Student: The target is an acylphosphatase from Atopobiaceae: MGFRWPWRRKATASVPDEMAAAKHAGALAQDIARAGGGAPQRLRLRYAGKVQAVGFRFQAQMLAKSTGCVGWVQNLDDGDVLVEVQGTPSQLKAFRRGIQDLSDSPDTWISCRLASQTTVPLAQGEKDFRVRY

The starting binder is: MVKEIKQFGKTFKVLKSKTFTSKRGRKLTLYLTEFEHRGKKRYALFLYVEEYNDLDAAMAGSTEDLEEAEKQFEFHVKYFKENL

A model of the two together, with the target as the first chain:
């Protein structure tokens, strides 16, 4: 059977302890600093292989939604797929891991490799992850 | 009415379909299909976006389980009804 529901979400993160609220203000500033700036990054990813007409764009959209990333995915004329994805470092890592898991699964038609990754300027005002035509 | 889809060097027989129109007027058609692979029936979903003549898989792959394919079809139908 081997089928997976890629849009299922993992359990929600723990709710912060209310009793730590006052200490939390100082600790929050320190946690933000420790998260490597905590700032979003934007990556441009080029995927090659069996990536067009195999559901890659739909799966990328679902992965972006489940990981909290915004951006877009687009088929290129040369048969590759281009992704711009924006999120925190941990969200971006989860997104790329999810794409690799799809490619590694014997249950999908997707067989991709990451041909390039570049950091690009942040986009403002994006609220979702869209298929771009 | 579309009766078959040719993709990946295979012919997919359309078992059912549903067309949605977005608020911008974009037409999308979701297809549930069957095809043969190594002598066995399998099922797959496709999504067609008319404005761009864009056909893509709407499942990550295919399944031998028609009931599972139908569940995914209905999941997409519900998704589009709520988000178009």

Tutor: Every structure and outcome here is a computed prediction, with no binding measured.

Student: In the first step, binder Phe12 and Phe46 both rest against target Trp109. How would p.Phe12Ala with p.Phe46Asp change engagement?

Tutor: It is predicted to weaken greatly, and no reliable complex emerges. Trading aromatic rings for a methyl and a charge probably strips Trp109 of its hydrophobic seat.

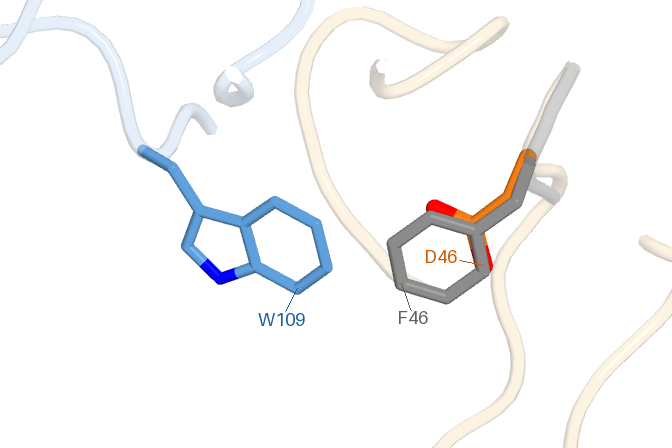
Binder p.Phe46Asp is overlaid on the earlier pose near Trp109, with the old side chain gray, the new orange and target residues blue. Throughout, dashed lines are the polar contacts of just the one model drawn; the description keeps to bonds found in a majority of the models.

Student: Binder Asp54 forms a salt bridge with target Arg57 and touches Tyr133, binder Leu55 grazes target Ala53, and binder Glu68 has no steady partner. Is the effect of p.Asp54Glu, p.Leu55Tyr and p.Glu68Lys positive, negative or null?

Tutor: Strongly negative, in the prediction, with no dependable placement. Glutamate keeps the charge, so length may matter at 54, but either other edit could be responsible.

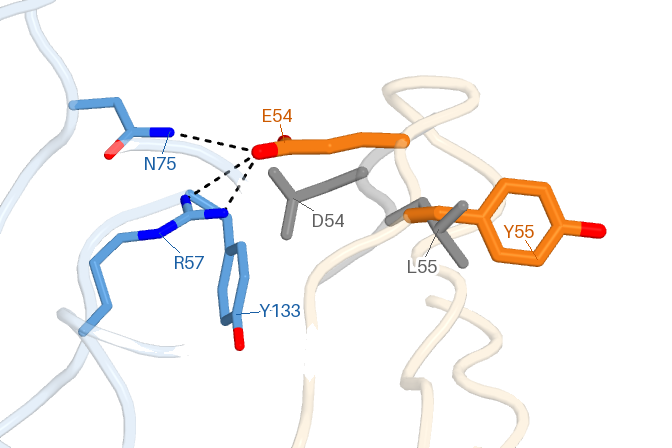
Edits p.Asp54Glu and p.Leu55Tyr appear with target Arg57, Asn75 and Tyr133.

Student: Binder Val49 brushes target Tyr133. Binder Asp56 touches target Ala53, pairs with Arg57 and hydrogen-bonds to the Val54 and Gly55 backbone. Binder Ala60 meets target Gln59 and Thr108, bonding backbone to backbone with Trp109. Do p.Val49Asp, p.Asp56Val and p.Ala60Trp reduce affinity?

Tutor: Yes, predicted affinity falls steeply, and docking becomes uncertain. Valine cannot reproduce aspartate's polar network, and tryptophan may crowd the loop.

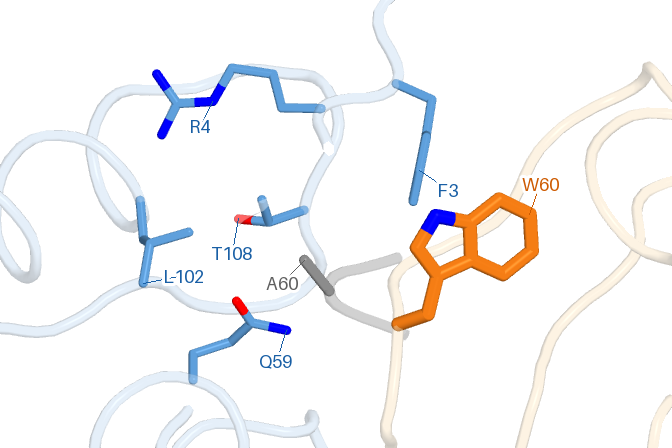
Edit p.Ala60Trp is overlaid on the earlier pose near target Gln59 and Thr108.

Student: Binder loop residues Ala58 and Gly61 skim target Phe58 and Asp107 through Trp109, respectively, while binder Gln72 touches target Trp5. Evaluate p.Ala58Leu, p.Gly61Asn and p.Gln72Glu: better, worse or equivalent?

Tutor: About equivalent as modelled, so the start remains the incumbent. In a shifted pose, Leu58 engages target Phe58 and Gln59, Asn61 bonds to target Asp107's backbone, and Glu72 pairs with target Arg8. Losses, including binder His76's contact with target Phe58, may offset these gains.

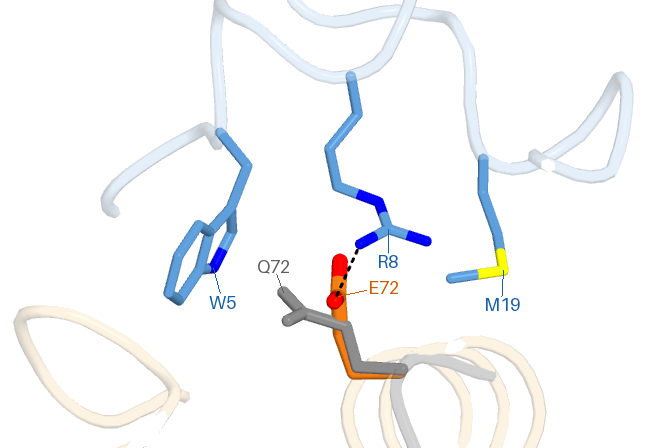
Edit p.Gln72Glu appears in the new pose with target Trp5 and Arg8.

Student: Binder Ala44 sits against target Trp109, and binder Ser62 grazes target Asp107 and Trp109. Should I be worried or hopeful about p.Ala44Met with p.Ser62Asn?

Tutor: Worried: binding is predicted to worsen, without a trustworthy pose. Methionine may be too bulky beside Trp109.

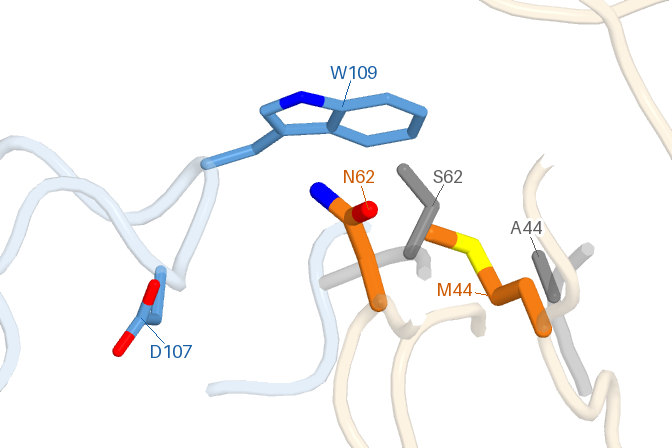
Edits p.Ser62Asn and p.Ala44Met appear with target Asp107 and Trp109.

Student: Binder Phe8 touches target Ala53, Val54 and Trp109, binder Ala60 meets target Gln59, Thr108 and Trp109, and binder Lys71 lacks a partner. How would p.Phe8Leu, p.Ala60Pro and p.Lys71Arg change engagement?

Tutor: Predicted engagement strengthens greatly, and all three enter the incumbent. Pro60 keeps alanine's contacts and adds target Phe3 and Ile110. Leu8 retains target Ala53 and Trp109, while Arg71 stays unengaged. Proline plausibly fills space and stiffens the loop, though its contribution is not isolated.

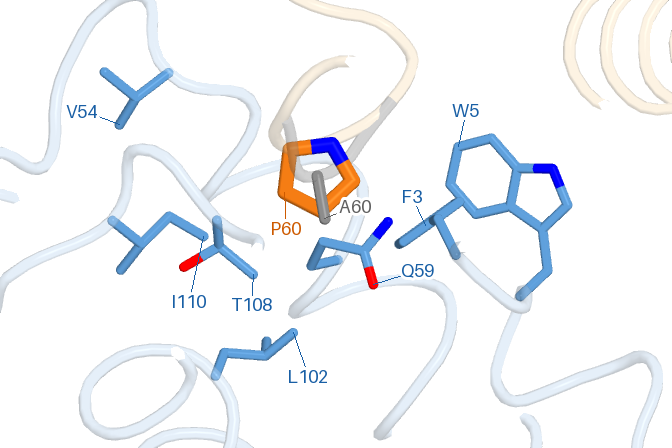
Edit p.Ala60Pro appears with target Phe3, Gln59, Thr108 and Ile110.

Student: That Pro60 adjoins target Thr108, binder Asp54 pairs with target Arg57, and binder Ala57 nestles against target Val54 and Trp109. Are p.Asp54Tyr, p.Ala57Tyr and p.Pro60Thr together positive, negative or null?

Tutor: The computed effect is heavily negative, with no convincing complex. Losing the salt bridge while forcing large rings into one strand is a likely cause.

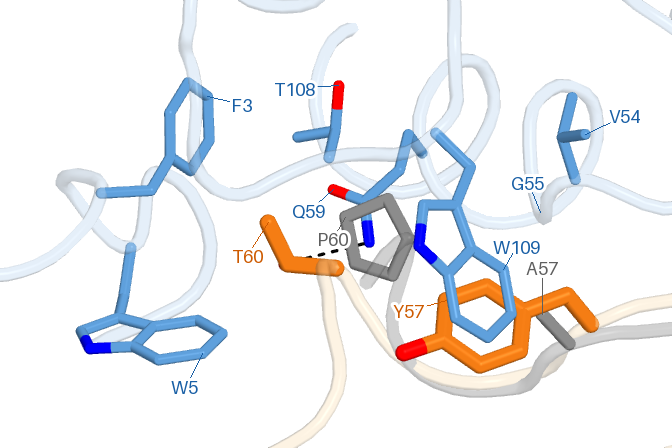
Edits p.Pro60Thr and p.Ala57Tyr appear with target Val54, Gln59 and Trp109.

Student: Binder Asp54, Pro60 and Gln72 contact target Arg57, Thr108 and Trp5, respectively. Do p.Asp54Thr, p.Pro60Lys and p.Gln72Lys reduce affinity?

Tutor: Yes, a large drop is predicted, and the binder finds no settled position. Removing an acid and adding lysines may suit this arginine-bearing surface poorly.

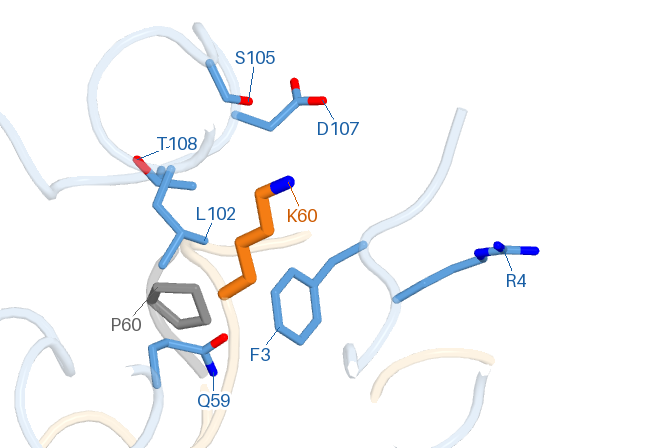
Edit p.Pro60Lys is overlaid on the earlier pose near target Arg4, Gln59 and Thr108.

Student: Binder Gln7 grazes target Ala53, binder Ala57 meets target Val54 and Trp109, and binder Phe75 leans on target Trp7. Do p.Gln7Arg, p.Ala57Ile and p.Phe75Leu make a better, worse or equivalent binder?

Tutor: A much worse one, by prediction. Ile57 keeps its partners, but Arg7 and Leu75 have none, and binder Leu8 and Pro60 lose target Ala53 and Ile110, respectively. Lost aromatic packing at 75 may contribute.

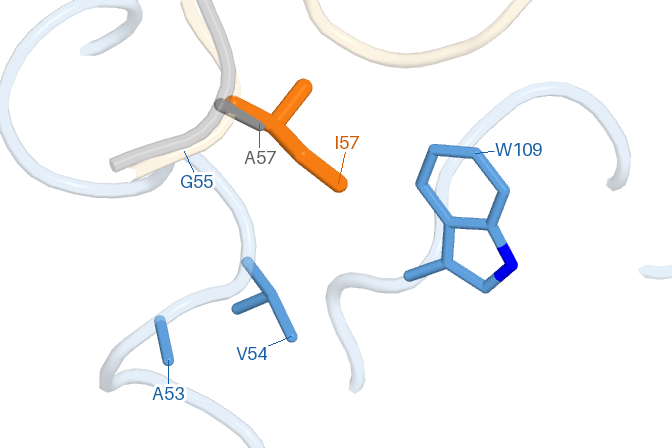
Edit p.Ala57Ile appears with target Val54 and Trp109.

Student: On the binder's helix, Phe75 touches target Trp7, and Tyr79 brushes target Met62 and Lys65. Should p.Phe75Leu with p.Tyr79Val worry or encourage me?

Tutor: Worry you, as binding is expected to worsen markedly. The pose moves, with Leu75 grazing target Lys10 and Val79 meeting target Pro6, while binder His76 loses target Phe58. Smaller side chains probably seat the helix less well.

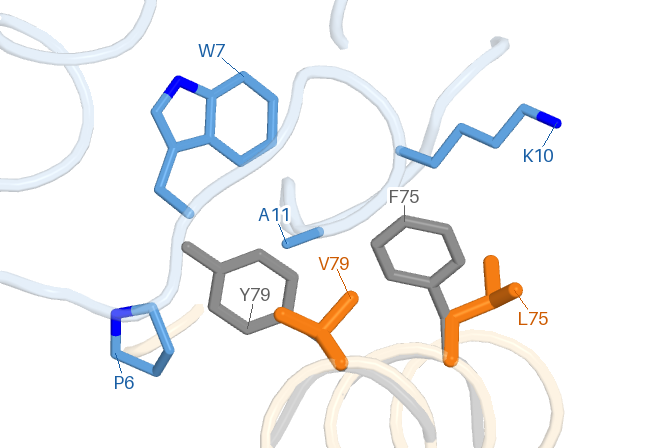
Edits p.Tyr79Val and p.Phe75Leu appear in the new pose with target Pro6, Trp7 and Lys10.

Student: Binder Asp54 engages target Arg57 and Tyr133, and binder Phe75 engages target Trp7. How would p.Asp54Leu with p.Phe75Leu change the binder's grip?

Tutor: The modelled grip weakens sharply. The leucines only skim target Arg57 and Trp7. Leucine resembles aspartate in shape but lacks its charge, so the missing salt bridge probably matters, although p.Phe75Leu also accompanies both preceding losses.

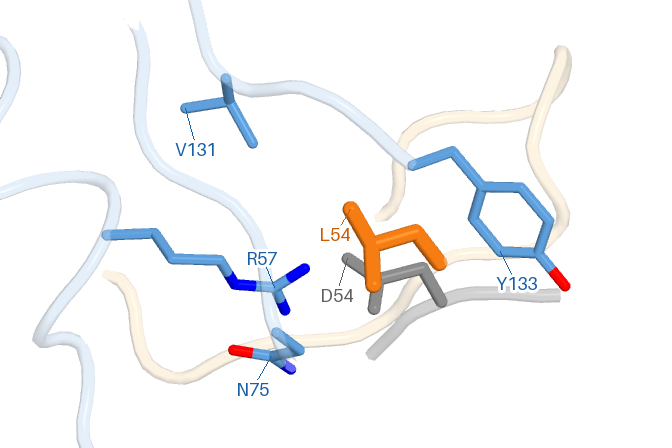
Edit p.Asp54Leu appears with target Arg57 and Tyr133.

Student: Binder Gln7 brushes target Ala53, while binder Asp54 and Pro60 hold target Arg57 and Thr108, respectively. Is the effect of p.Gln7Val, p.Asp54Thr and p.Pro60Phe positive, negative or null?

Tutor: Very negative, as computed, leaving no credible arrangement. Giving up both the acid and the rigid proline is again a plausible reason.

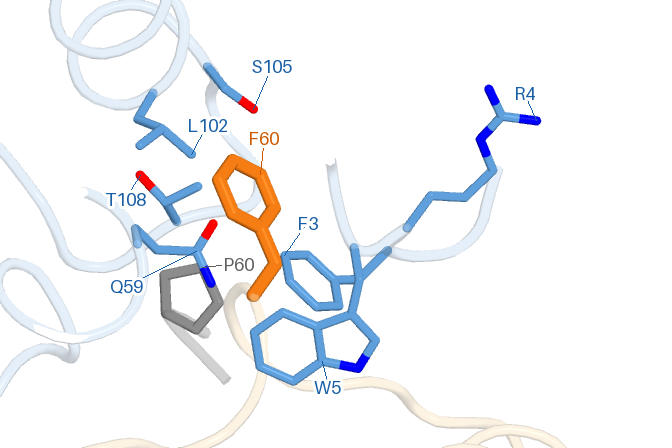
Edit p.Pro60Phe is overlaid on the earlier pose near target Phe3, Gln59 and Thr108.

Student: Binder Gln7 and Val49 only just reach target Ala53 and Tyr133, respectively. Do p.Gln7Tyr and p.Val49Met reduce affinity?

Tutor: Yes, expected affinity drops a long way, and the placement is unreliable. Such faint contacts do not explain the result.

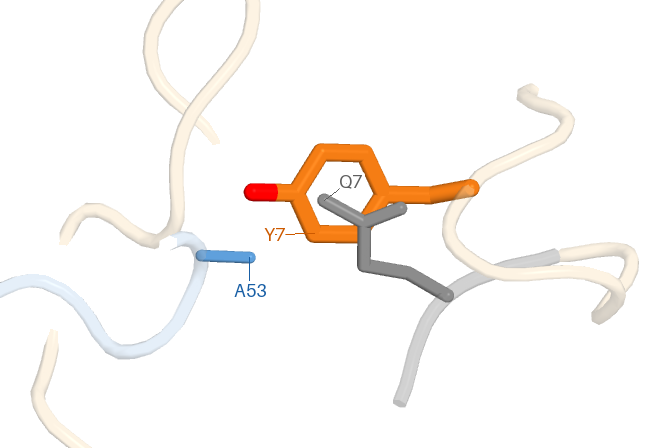
Edit p.Gln7Tyr appears with target Ala53.

Student: Binder Tyr52, in a loop, lies against target Tyr133, and binder His76, in the helix, currently touches target Trp5 and Phe58. Evaluate p.Tyr52His with p.His76Tyr: better, worse or equivalent?

Tutor: Far better in the prediction, so both join the incumbent. His52 keeps Tyr133, while Tyr76 hydrogen-bonds to target Gln59 and presses on Met62. Elsewhere, binder Arg24 gains target Asp128 and Arg130, and binder Arg26 gains target Tyr133. Tyrosine's ring and hydroxyl seem suited to a mixed hydrophobic and polar patch, but the edits' effects cannot be separated.

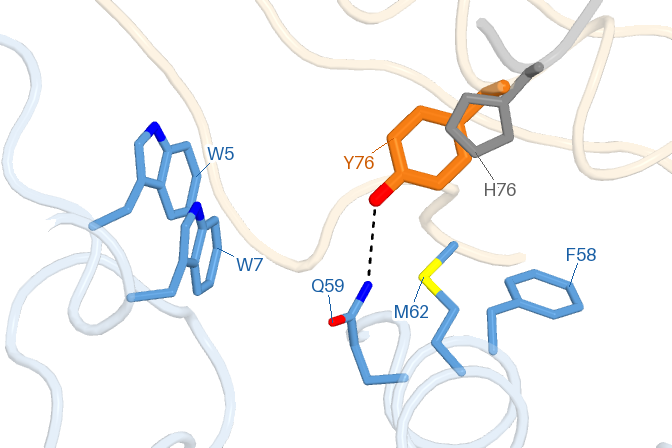
Edit p.His76Tyr appears with target Phe58, Gln59 and Met62.

Student: Binder Arg24 forms a salt bridge with target Asp128, binder His52 touches target Tyr133, and binder Ala58 skims target Phe58 and Gln59. Are p.Arg24Glu, p.His52Leu and p.Ala58Gly grounds for worry or hope?

Tutor: Worry, since predicted binding is much poorer. Leu52 and Gly58 keep similar contacts, but Glu24 disengages, and binder Arg26 and Asn83 lose partners too. Target Asp128 may repel the new acid.

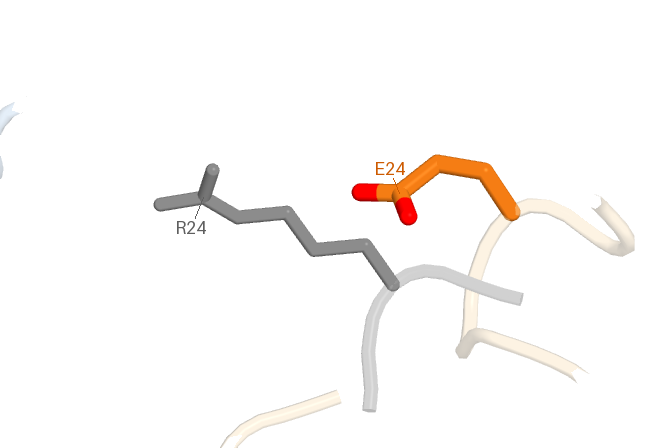
Edit p.Arg24Glu appears in the new pose, with no target residue near enough to draw.

Student: Binder Ala58 lightly meets target Phe58 and Gln59, and binder Tyr76 holds target Gln59 and Met62. How would p.Ala58Trp with p.Tyr76Val change engagement?

Tutor: It weakens in the model. Trp58 reaches target Glu18, Phe58 and Met62, but Val76 merely grazes Glu18, and binder Arg24 loses its salt bridge. The added packing apparently cannot repay those losses.

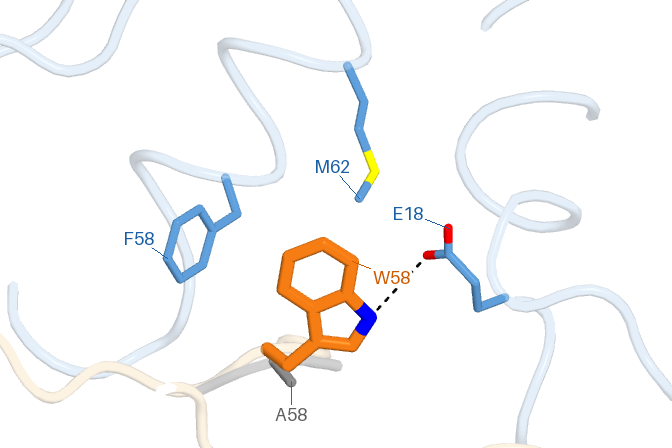
Edit p.Ala58Trp appears in the new pose with target Glu18, Phe58 and Met62.

Student: Binder Gln7 grazes target Ala53, binder Pro60 meets target Gln59 and Thr108 through Ile110, and binder Tyr79 now hydrogen-bonds to target Gln61 and touches Met62. Are p.Gln7Val, p.Pro60Tyr and p.Tyr79Ile positive, negative or null?

Tutor: Strongly negative for predicted affinity. The pose changes, and Tyr60 finds target Ala21, Leu102, Ser105 and Asp107 but lacks the Trp109 backbone bond. Val7 and Ile79 hold nothing steadily. The large ring may push the loop out of register.

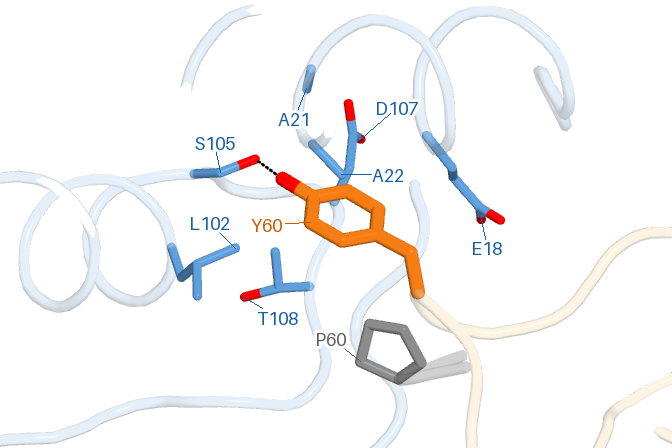
Edit p.Pro60Tyr appears in the new pose with target Ala21, Leu102 and Ser105.

Student: Binder Arg26 lies against target Tyr133, and binder Asn83 hydrogen-bonds with target Gln61 and Lys65. Do p.Arg26Ile and p.Asn83Thr reduce affinity?

Tutor: Yes, computed affinity falls greatly. Neither replacement keeps a partner, and binder Arg24 loses target Asp128 and Arg130. These branched side chains probably lack the necessary reach.

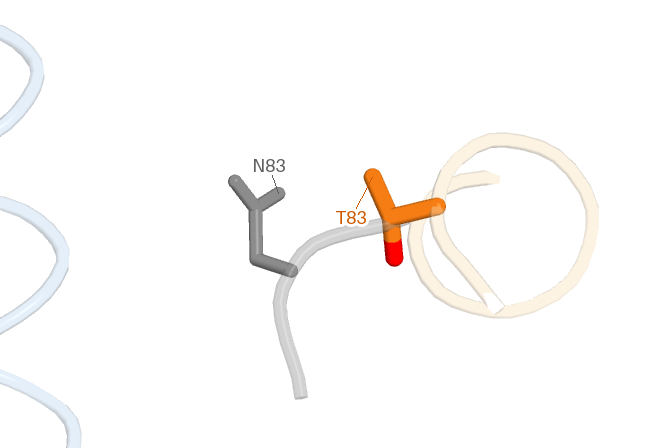
Edit p.Asn83Thr appears in the new pose, with no target residue within drawing range.

Student: Binder Tyr79 contacts target Gln61 and Met62, binder Asn83 contacts target Gln61 and Lys65, and binder Leu84 contacts target Phe58 and Val131. Evaluate p.Tyr79Trp, p.Asn83Glu and p.Leu84Lys: better, worse or equivalent?

Tutor: Roughly equivalent by prediction, so the incumbent stays. Trp79 covers target Met62 and Lys65, Glu83 forms a salt bridge with that lysine, and Lys84 hydrogen-bonds to target Tyr133. These gains may simply balance the lost tyrosine bond and leucine packing.

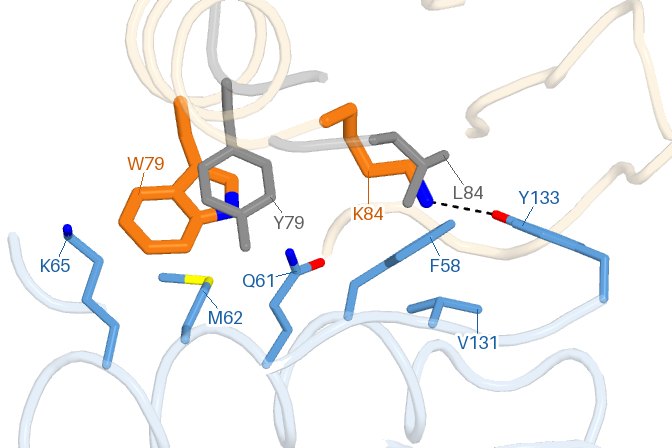
Edits p.Tyr79Trp and p.Leu84Lys appear with target Met62, Lys65 and Tyr133.

Student: Which design comes out best overall?

Tutor: The one carrying p.Phe8Leu, p.Tyr52His, p.Ala60Pro, p.Lys71Arg and p.His76Tyr, predicted to be far better than the start, with a confidently modelled interface: MVKEIKQLGKTFKVLKSKTFTSKRGRKLTLYLTEFEHRGKKRYALFLYVEEHNDLDAAMPGSTEDLEEAERQFEFYVKYFKENL

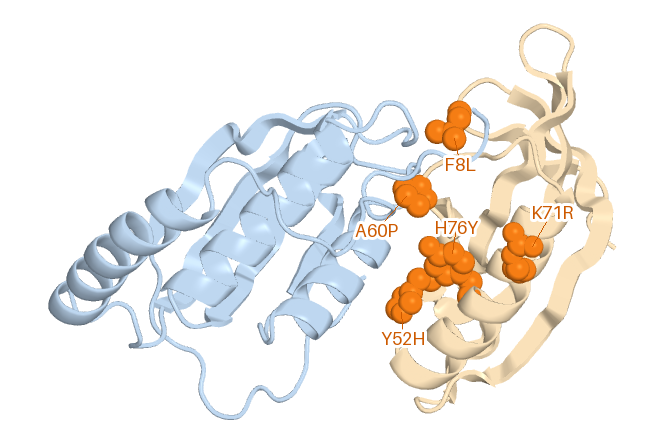
The whole complex shows the target pale blue, the binder pale orange and side chains differing from the start as orange spheres.

Student: What does this target want from a binder?

Tutor: The predictions favor a hydrophobic seat for target Trp109, built from binder Leu8, Phe46 and the small Ala44 and Ala57. They favor binder aspartates at 54 and 56 facing target Arg57, and proline at 60 beside target Thr108 and Ile110. Along the binder's helix, aromatics at 75, 76, 79 and 80 cover target Met62 and Phe58, and a polar side chain at 83 reaches target Lys65. Binder Arg24 pairs with target Asp128, while binder Arg26 and His52 meet target Tyr133.

Because the edits come in groups, each warning is an inference. Still, the predictions argue against replacing the binder's Asp54 or Asp56, adding bulk at 44, 57 or 60, trading its interface aromatics at 46, 75, 76 or 79 for smaller side chains, or removing Arg24 or Arg26.